# Designing a minibinder against a rhodanese-like domain

The target is a rhodanese-like domain-containing protein from a Latescibacteria bacterium.

Target sequence: MSNFLKMGILVAFSSLLSIGSLSFQNTDHLFHSKDIQPISLQAARWFFDQQGVVFLDARSHREYAIGHIPRAINLSISNFEKQKTVLLNIPLSATIIVYCSGATCQSSLKIAEWTKDYLGDHRNVYVFLEGFPAWEKAKFPIEKSNQ

Starting binder: MEIIKEIAKKIKEEVKKINPNFKVNVDVLLELLDEVDGEPNAKAIDSKVFVKPFEEDGIKYYNIAILALFEDEKGKKWIDVYQRDYEVEDLELQ

This is the structural model for those sequences.
């Protein structure tokens, strides 16, 4: 039932960034669903500004390098098994948002499901189905890789 | 309806975490609440509220954000966000 905060790790990070981190911790199980819910473009933009949110880019490494949501971790279908241990560095209370190339890209749902299977059903994992094209069209912040 | 009353209650609870003696004037929140209730062809079935204090030019504000889980007539679900900045003095019940 309760996926309330693991206090020790989160307190260290949240005390540097905002008072709201403690109230944000109660959202780790916000909608208590086994299903991975999609989020809107506006919700993705709002989450981007919050503490304790991690974006996963399910696109190819080449697409990621050309442009991605700032601080997103690239984790494609082909690389998941080799690279999935990077997910273990994501704090227990963090919200994870997976995106790819838009509404027809099934990779974001697959990566979200595999992430939840790997980290545990209690983790907050969402999909941003409109993906990078909608983010880019809205002229929201973009980061490019130097390789 | 009950989801809107529930959201208003959550806003009061989140504000109390910041300022336990603050009494929220719900009438000031009606436009924000109406945005949630005004989604065409969908109903909010769950919510989460975030309140973040900030200050600009010596004026104190609360940013109030509502994450709403929607369900349409076909049973499809998604999450959307509605937010506004309020001057703290305007939000307080006198």

All structures and changes in binding described here were predicted, not measured.

## The sheet facing target W46

The first variant changed binder D to R at position 46, F to Y at 50 and A to I at 65. D46 had touched target F31, F50 target F24 and W46, and A65 target W46. The prediction was a large impairment. The new residues kept those partners, but the binder moved, losing contacts with target F47 and Q37. Added bulk may have displaced the sheet, though no single mutation could be blamed.

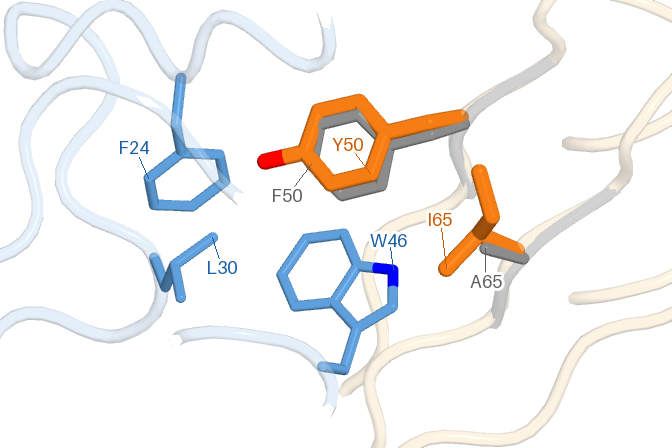
F to Y at 50 and A to I at 65 near target F24, L30 and W46, with the old binder overlaid on the new pose (old side chains gray, new orange, target blue). Here and below, any dashes link polar atoms that lie close in one sampled model; only those that persist from model to model count as bonds in the text.

Next came L to M at position 67, on the binder's second strand, where leucine lay against target W46 and F47. Predicted binding was essentially unchanged, so the starting design remained the current lead. Methionine also reached target L30 and F31, but its flexibility may have offset the extra contact.

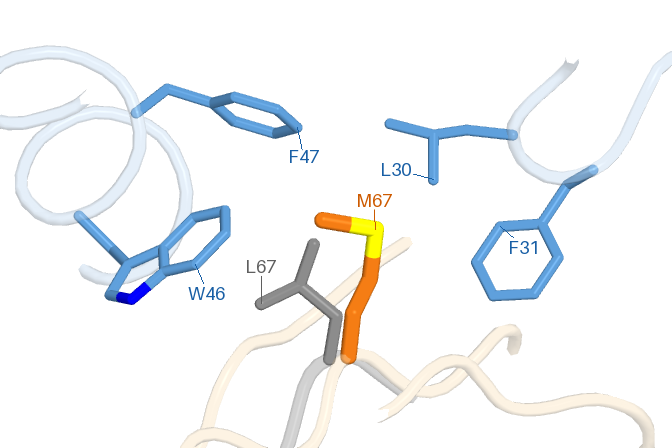
L to M at 67, with target L30, F31, W46 and F47.

On the third strand, V to A at position 81 trimmed a side chain touching target A43 and W46. This variant was predicted to bind better, and it became the current lead. Alanine touched only A43. The binder resettled, bringing its D80 against target S40 while its L69 and K77 lost their packing with target Q37. A smaller residue plausibly let the strand sit more comfortably against the target helix.

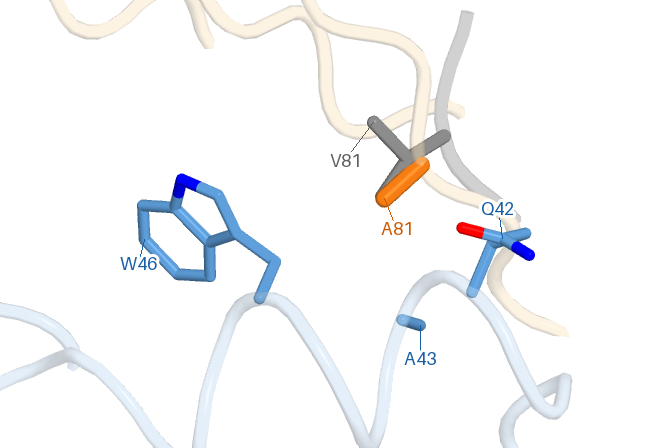
V to A at 81, with target Q42, A43 and W46.

## The periphery and the patch around target F31

The next variant combined D to E at position 27, in a binder helix, with K to R at 43 and F to M at 70, in the sheet. None of the original residues consistently touched the target. The variant was predicted to be the stronger binder, and all three mutations joined A81 in the current lead. The replacements made no lasting contact either, but the binder shifted: its F50 gained target Q25 and its L67 lost target F47. The benefit was presumably indirect, and the contacts did not reveal its source.

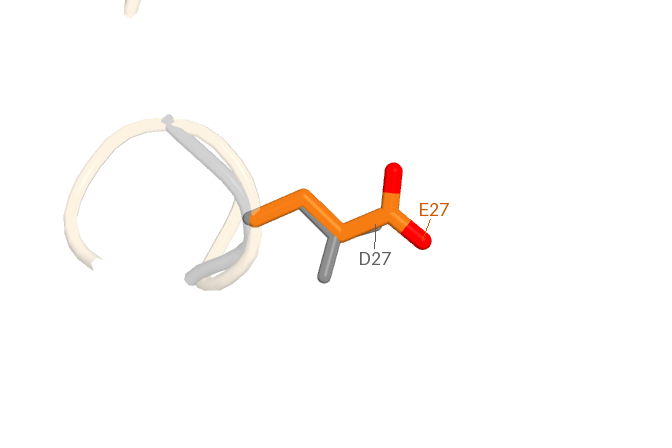
D to E at 27, with the old binder overlaid on the new pose and no target residue near enough to draw.

Three binder mutations followed: F to L at position 50, L to V at 69 and I to L at 79. F50 had covered target Q25, L30 and W46; L69 touched F31; and I79 nestled among L30, F31, I39 and Y126. Binding was expected to be much weaker. In a shifted pose, L50 retained only target W46, V69 kept F31, and L79 exchanged L30 for F47. Binder L67 also lost target L30. All three substitutions preserved hydrophobicity, suggesting that shape mattered too.

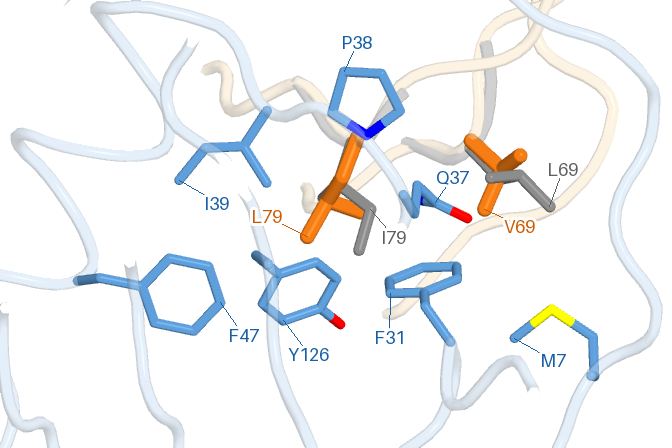
I to L at 79 and L to V at 69, with the old binder overlaid on the new pose, near target F31, Q37, P38, I39, F47 and Y126.

Another variant carried E to W at position 55, A to I at 65 and R to F at 84. Of the original binder residues, only A65 had a steady partner, target W46. The modelled result was a severe impairment. I65 still met W46, and neither new aromatic found a lasting partner. The binder moved, its F50 trading target Q25 and L30 for F24. Isoleucine at 65 had now appeared in two large predicted losses, hinting at crowding, although it was never tried alone.

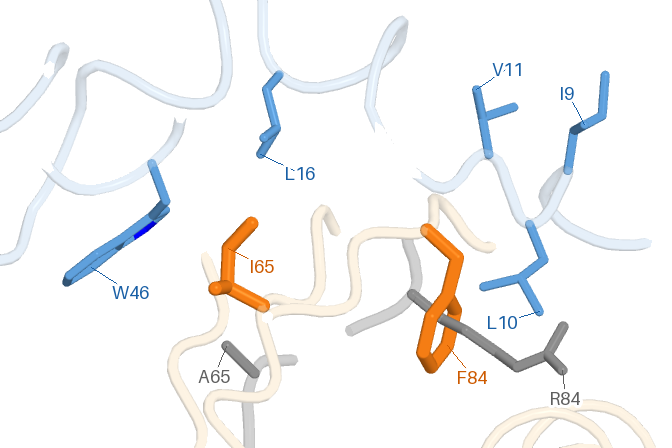
A to I at 65 and R to F at 84, with target I9, L10, V11, L16 and W46.

E to Q at position 55 removed a charge from a first-strand binder residue with no regular target contact. Predicted binding matched the current lead, which was kept. Glutamine found no partner either, so the charge probably mattered little.

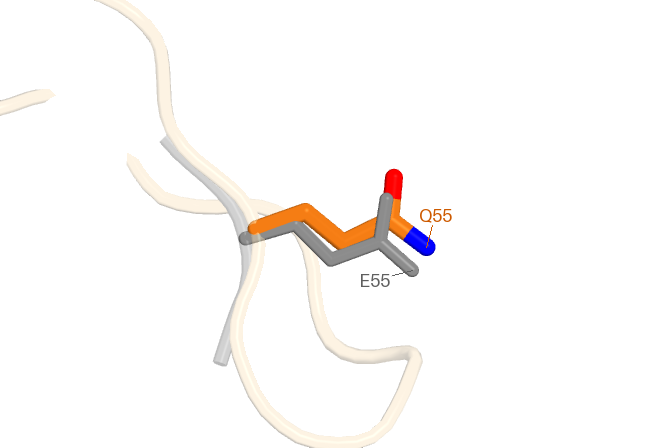
E to Q at 55, with no target residue within drawing range.

## The third strand and its neighbors

The next mutations were K to L at position 48, L to K at 69 and I to W at 79. Binder K48 had grazed target N26, L30 and F31, and L69 touched F31. Besides its hydrophobic contacts, I79 formed backbone hydrogen bonds with target P38 and S40. Relative to the current lead, this variant was predicted to bind far worse. The binder shifted, L48 lost contact, and K69 only brushed target Q37. W79 kept the backbone bonds but none of the side-chain packing. Tryptophan may have been too large, and lysine too polar, for the patch around target F31.

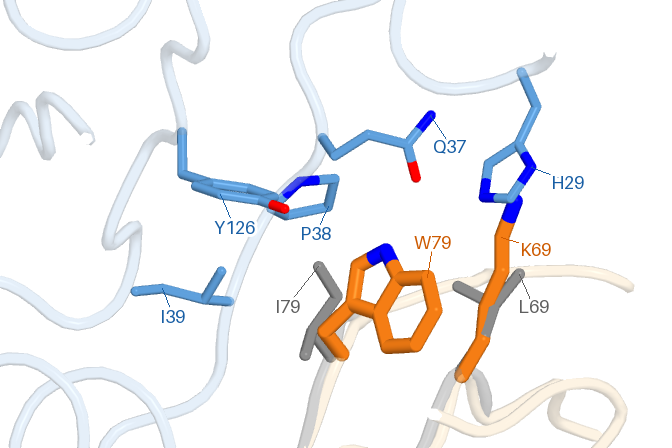
I to W at 79 and L to K at 69, with the old binder overlaid on the new pose, near target H29, Q37, P38, I39 and Y126.

Another variant changed K to Q at position 48, L to M at 67 and I to M at 79. Binder K48 and I79 had the contacts just described, while L67 rested on target L30 and W46. The variant was modelled as the weaker binder. Yet Q48 settled against target L30 and F31, both methionines reached F47, M67 added A43, and binder K77 gained a backbone hydrogen bond to target Q37. These gains did not explain the loss. Since M67 had been neutral in the starting design, suspicion fell on the other mutations.

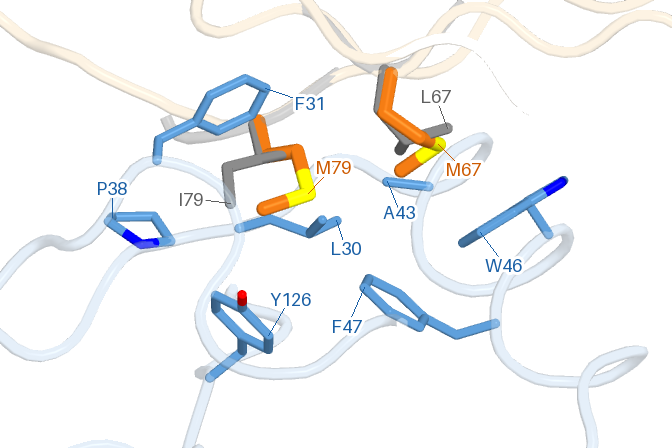
I to M at 79 and L to M at 67, with target L30, F31, P38, A43, W46, F47 and Y126.

Then came E to A at position 56, A to L at 68 and K to G at 77. Binder E56 had no steady partner, A68 skimmed target F31, and K77 skimmed target Q37 and P38. Weaker binding was expected. The binder moved, though these positions touched much the same residues. Glycine might have loosened the third strand, or leucine disturbed the fold.

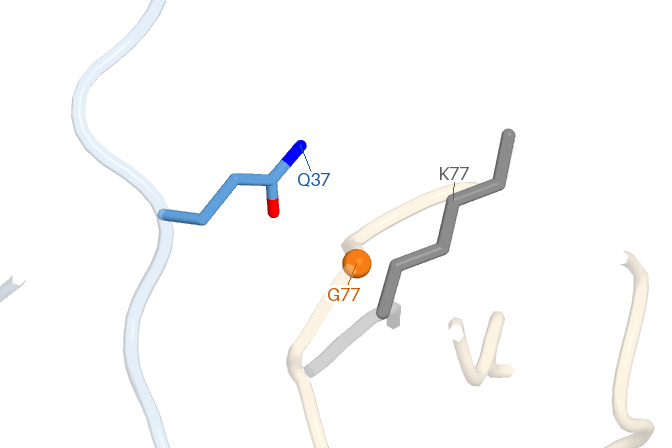
K to G at 77, beside target Q37.

## Along the first strand

F to L at position 54 altered a binder residue with no persistent target contact. The prediction was a wash, leaving the current lead in place. Leucine made no steady contact either, so the ring seemed dispensable here.

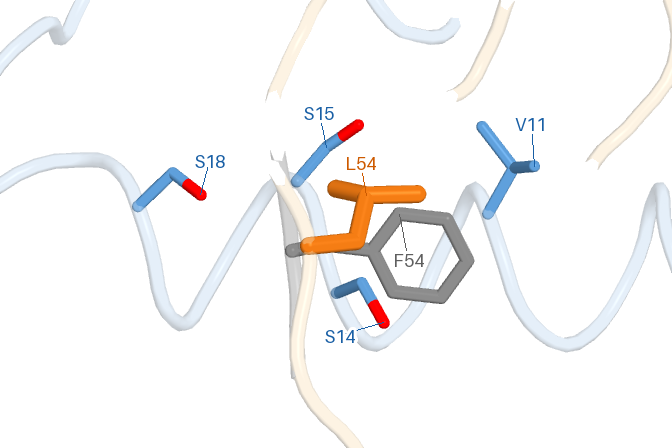
F to L at 54, with the old binder overlaid on the new pose, near target V11, S14, S15 and S18.

The following variant combined D to N at position 46, F to L at 50 and A to L at 68. Binder D46 and, lightly, A68 had touched target F31, while F50 spanned target Q25, L30 and W46. It was a predicted regression. The F31 contacts survived a change of pose, and binder K52 gained a hydrogen bond to target Q50, but L50 again held only target W46. Its shorter reach was a plausible cause, although L68 had also featured in an earlier loss.

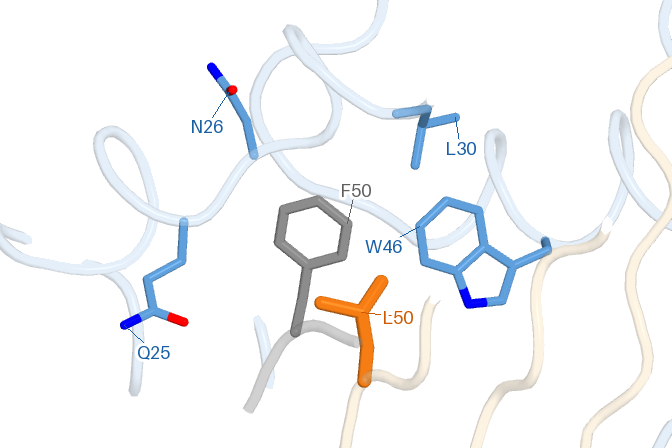
F to L at 50, with target Q25, N26, L30 and W46.

F to H at position 50 came with E to L at 56 and K to I at 77. Binder F50 had bridged the target's Q25–L30 loop and W46, E56 had no regular partner, and K77 grazed target Q37 and P38. This variant was predicted to bind worse than the current lead. Contacts at 56 and 77 were unchanged, while H50 kept only target W46. The smaller, more polar ring may have been unable to span the patch.

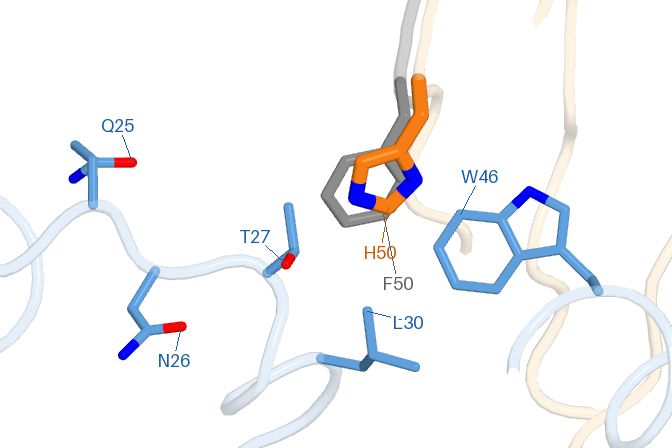
F to H at 50, with target Q25, N26, T27, L30 and W46.

Next were D to S at position 46, E to N at 55 and E to K at 56. Of these binder residues, only D46 consistently touched the target, at F31. The variant was computed to be about as good a binder as the current lead, and was not adopted. Serine kept that contact and the others gained none, suggesting that these negative charges were unnecessary.

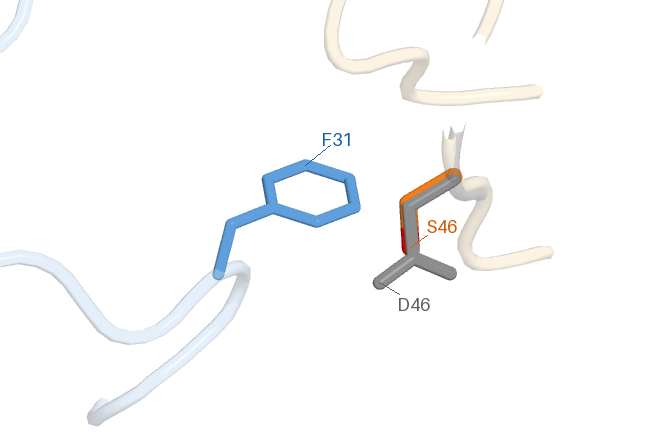
D to S at 46, beside target F31.

E to Q at position 56 neutralized that noncontacting binder glutamate alone. Binding was expected to be neither stronger nor weaker, and the current lead stayed. Glutamine also lacked a steady partner, consistent with a position outside the interface.

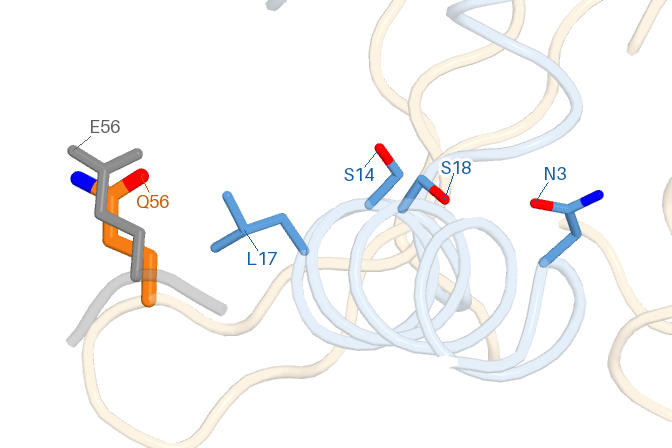
E to Q at 56, with target N3, S14, L17 and S18.

## What the target wants

The best design carried D to E at 27, K to R at 43, F to M at 70 and V to A at 81. It was predicted to bind far better than the start, with a confidently modelled interface.

Final binder: MEIIKEIAKKIKEEVKKINPNFKVNVEVLLELLDEVDGEPNARAIDSKVFVKPFEEDGIKYYNIAILALMEDEKGKKWIDAYQRDYEVEDLELQ

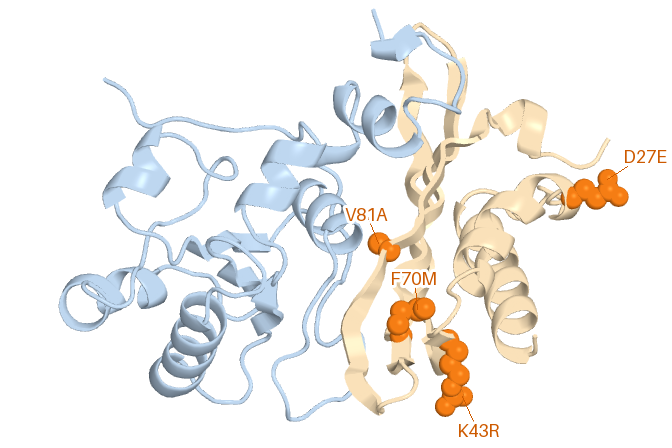
The final complex, with the target pale blue, the binder pale orange and the mutated side chains as orange spheres.

The predictions favor a binder sheet with a well-fitted hydrophobic face. On its third strand, I79 lay among target L30, F31, I39 and Y126 and hydrogen-bonded through its backbone to P38 and S40. Binder W78 touched target P38, and D80 hydrogen-bonded to target S40. Small alanine was preferred to valine at binder position 81, opposite target A43.

Elsewhere on the binder, they favor phenylalanine at 50 to span target Q25, L30 and W46, alanine at 65 against W46, leucine or methionine at 67, and leucine at 69 against F31. Binder position 46 tolerated serine, 54 leucine, and 55 and 56 other polar residues.

The predictions argue against replacing binder F50 or I79, enlarging A65 or A68, and shortening or charging L69, although these changes were only tried alongside others. Extra contacts alone did not ensure better predicted binding.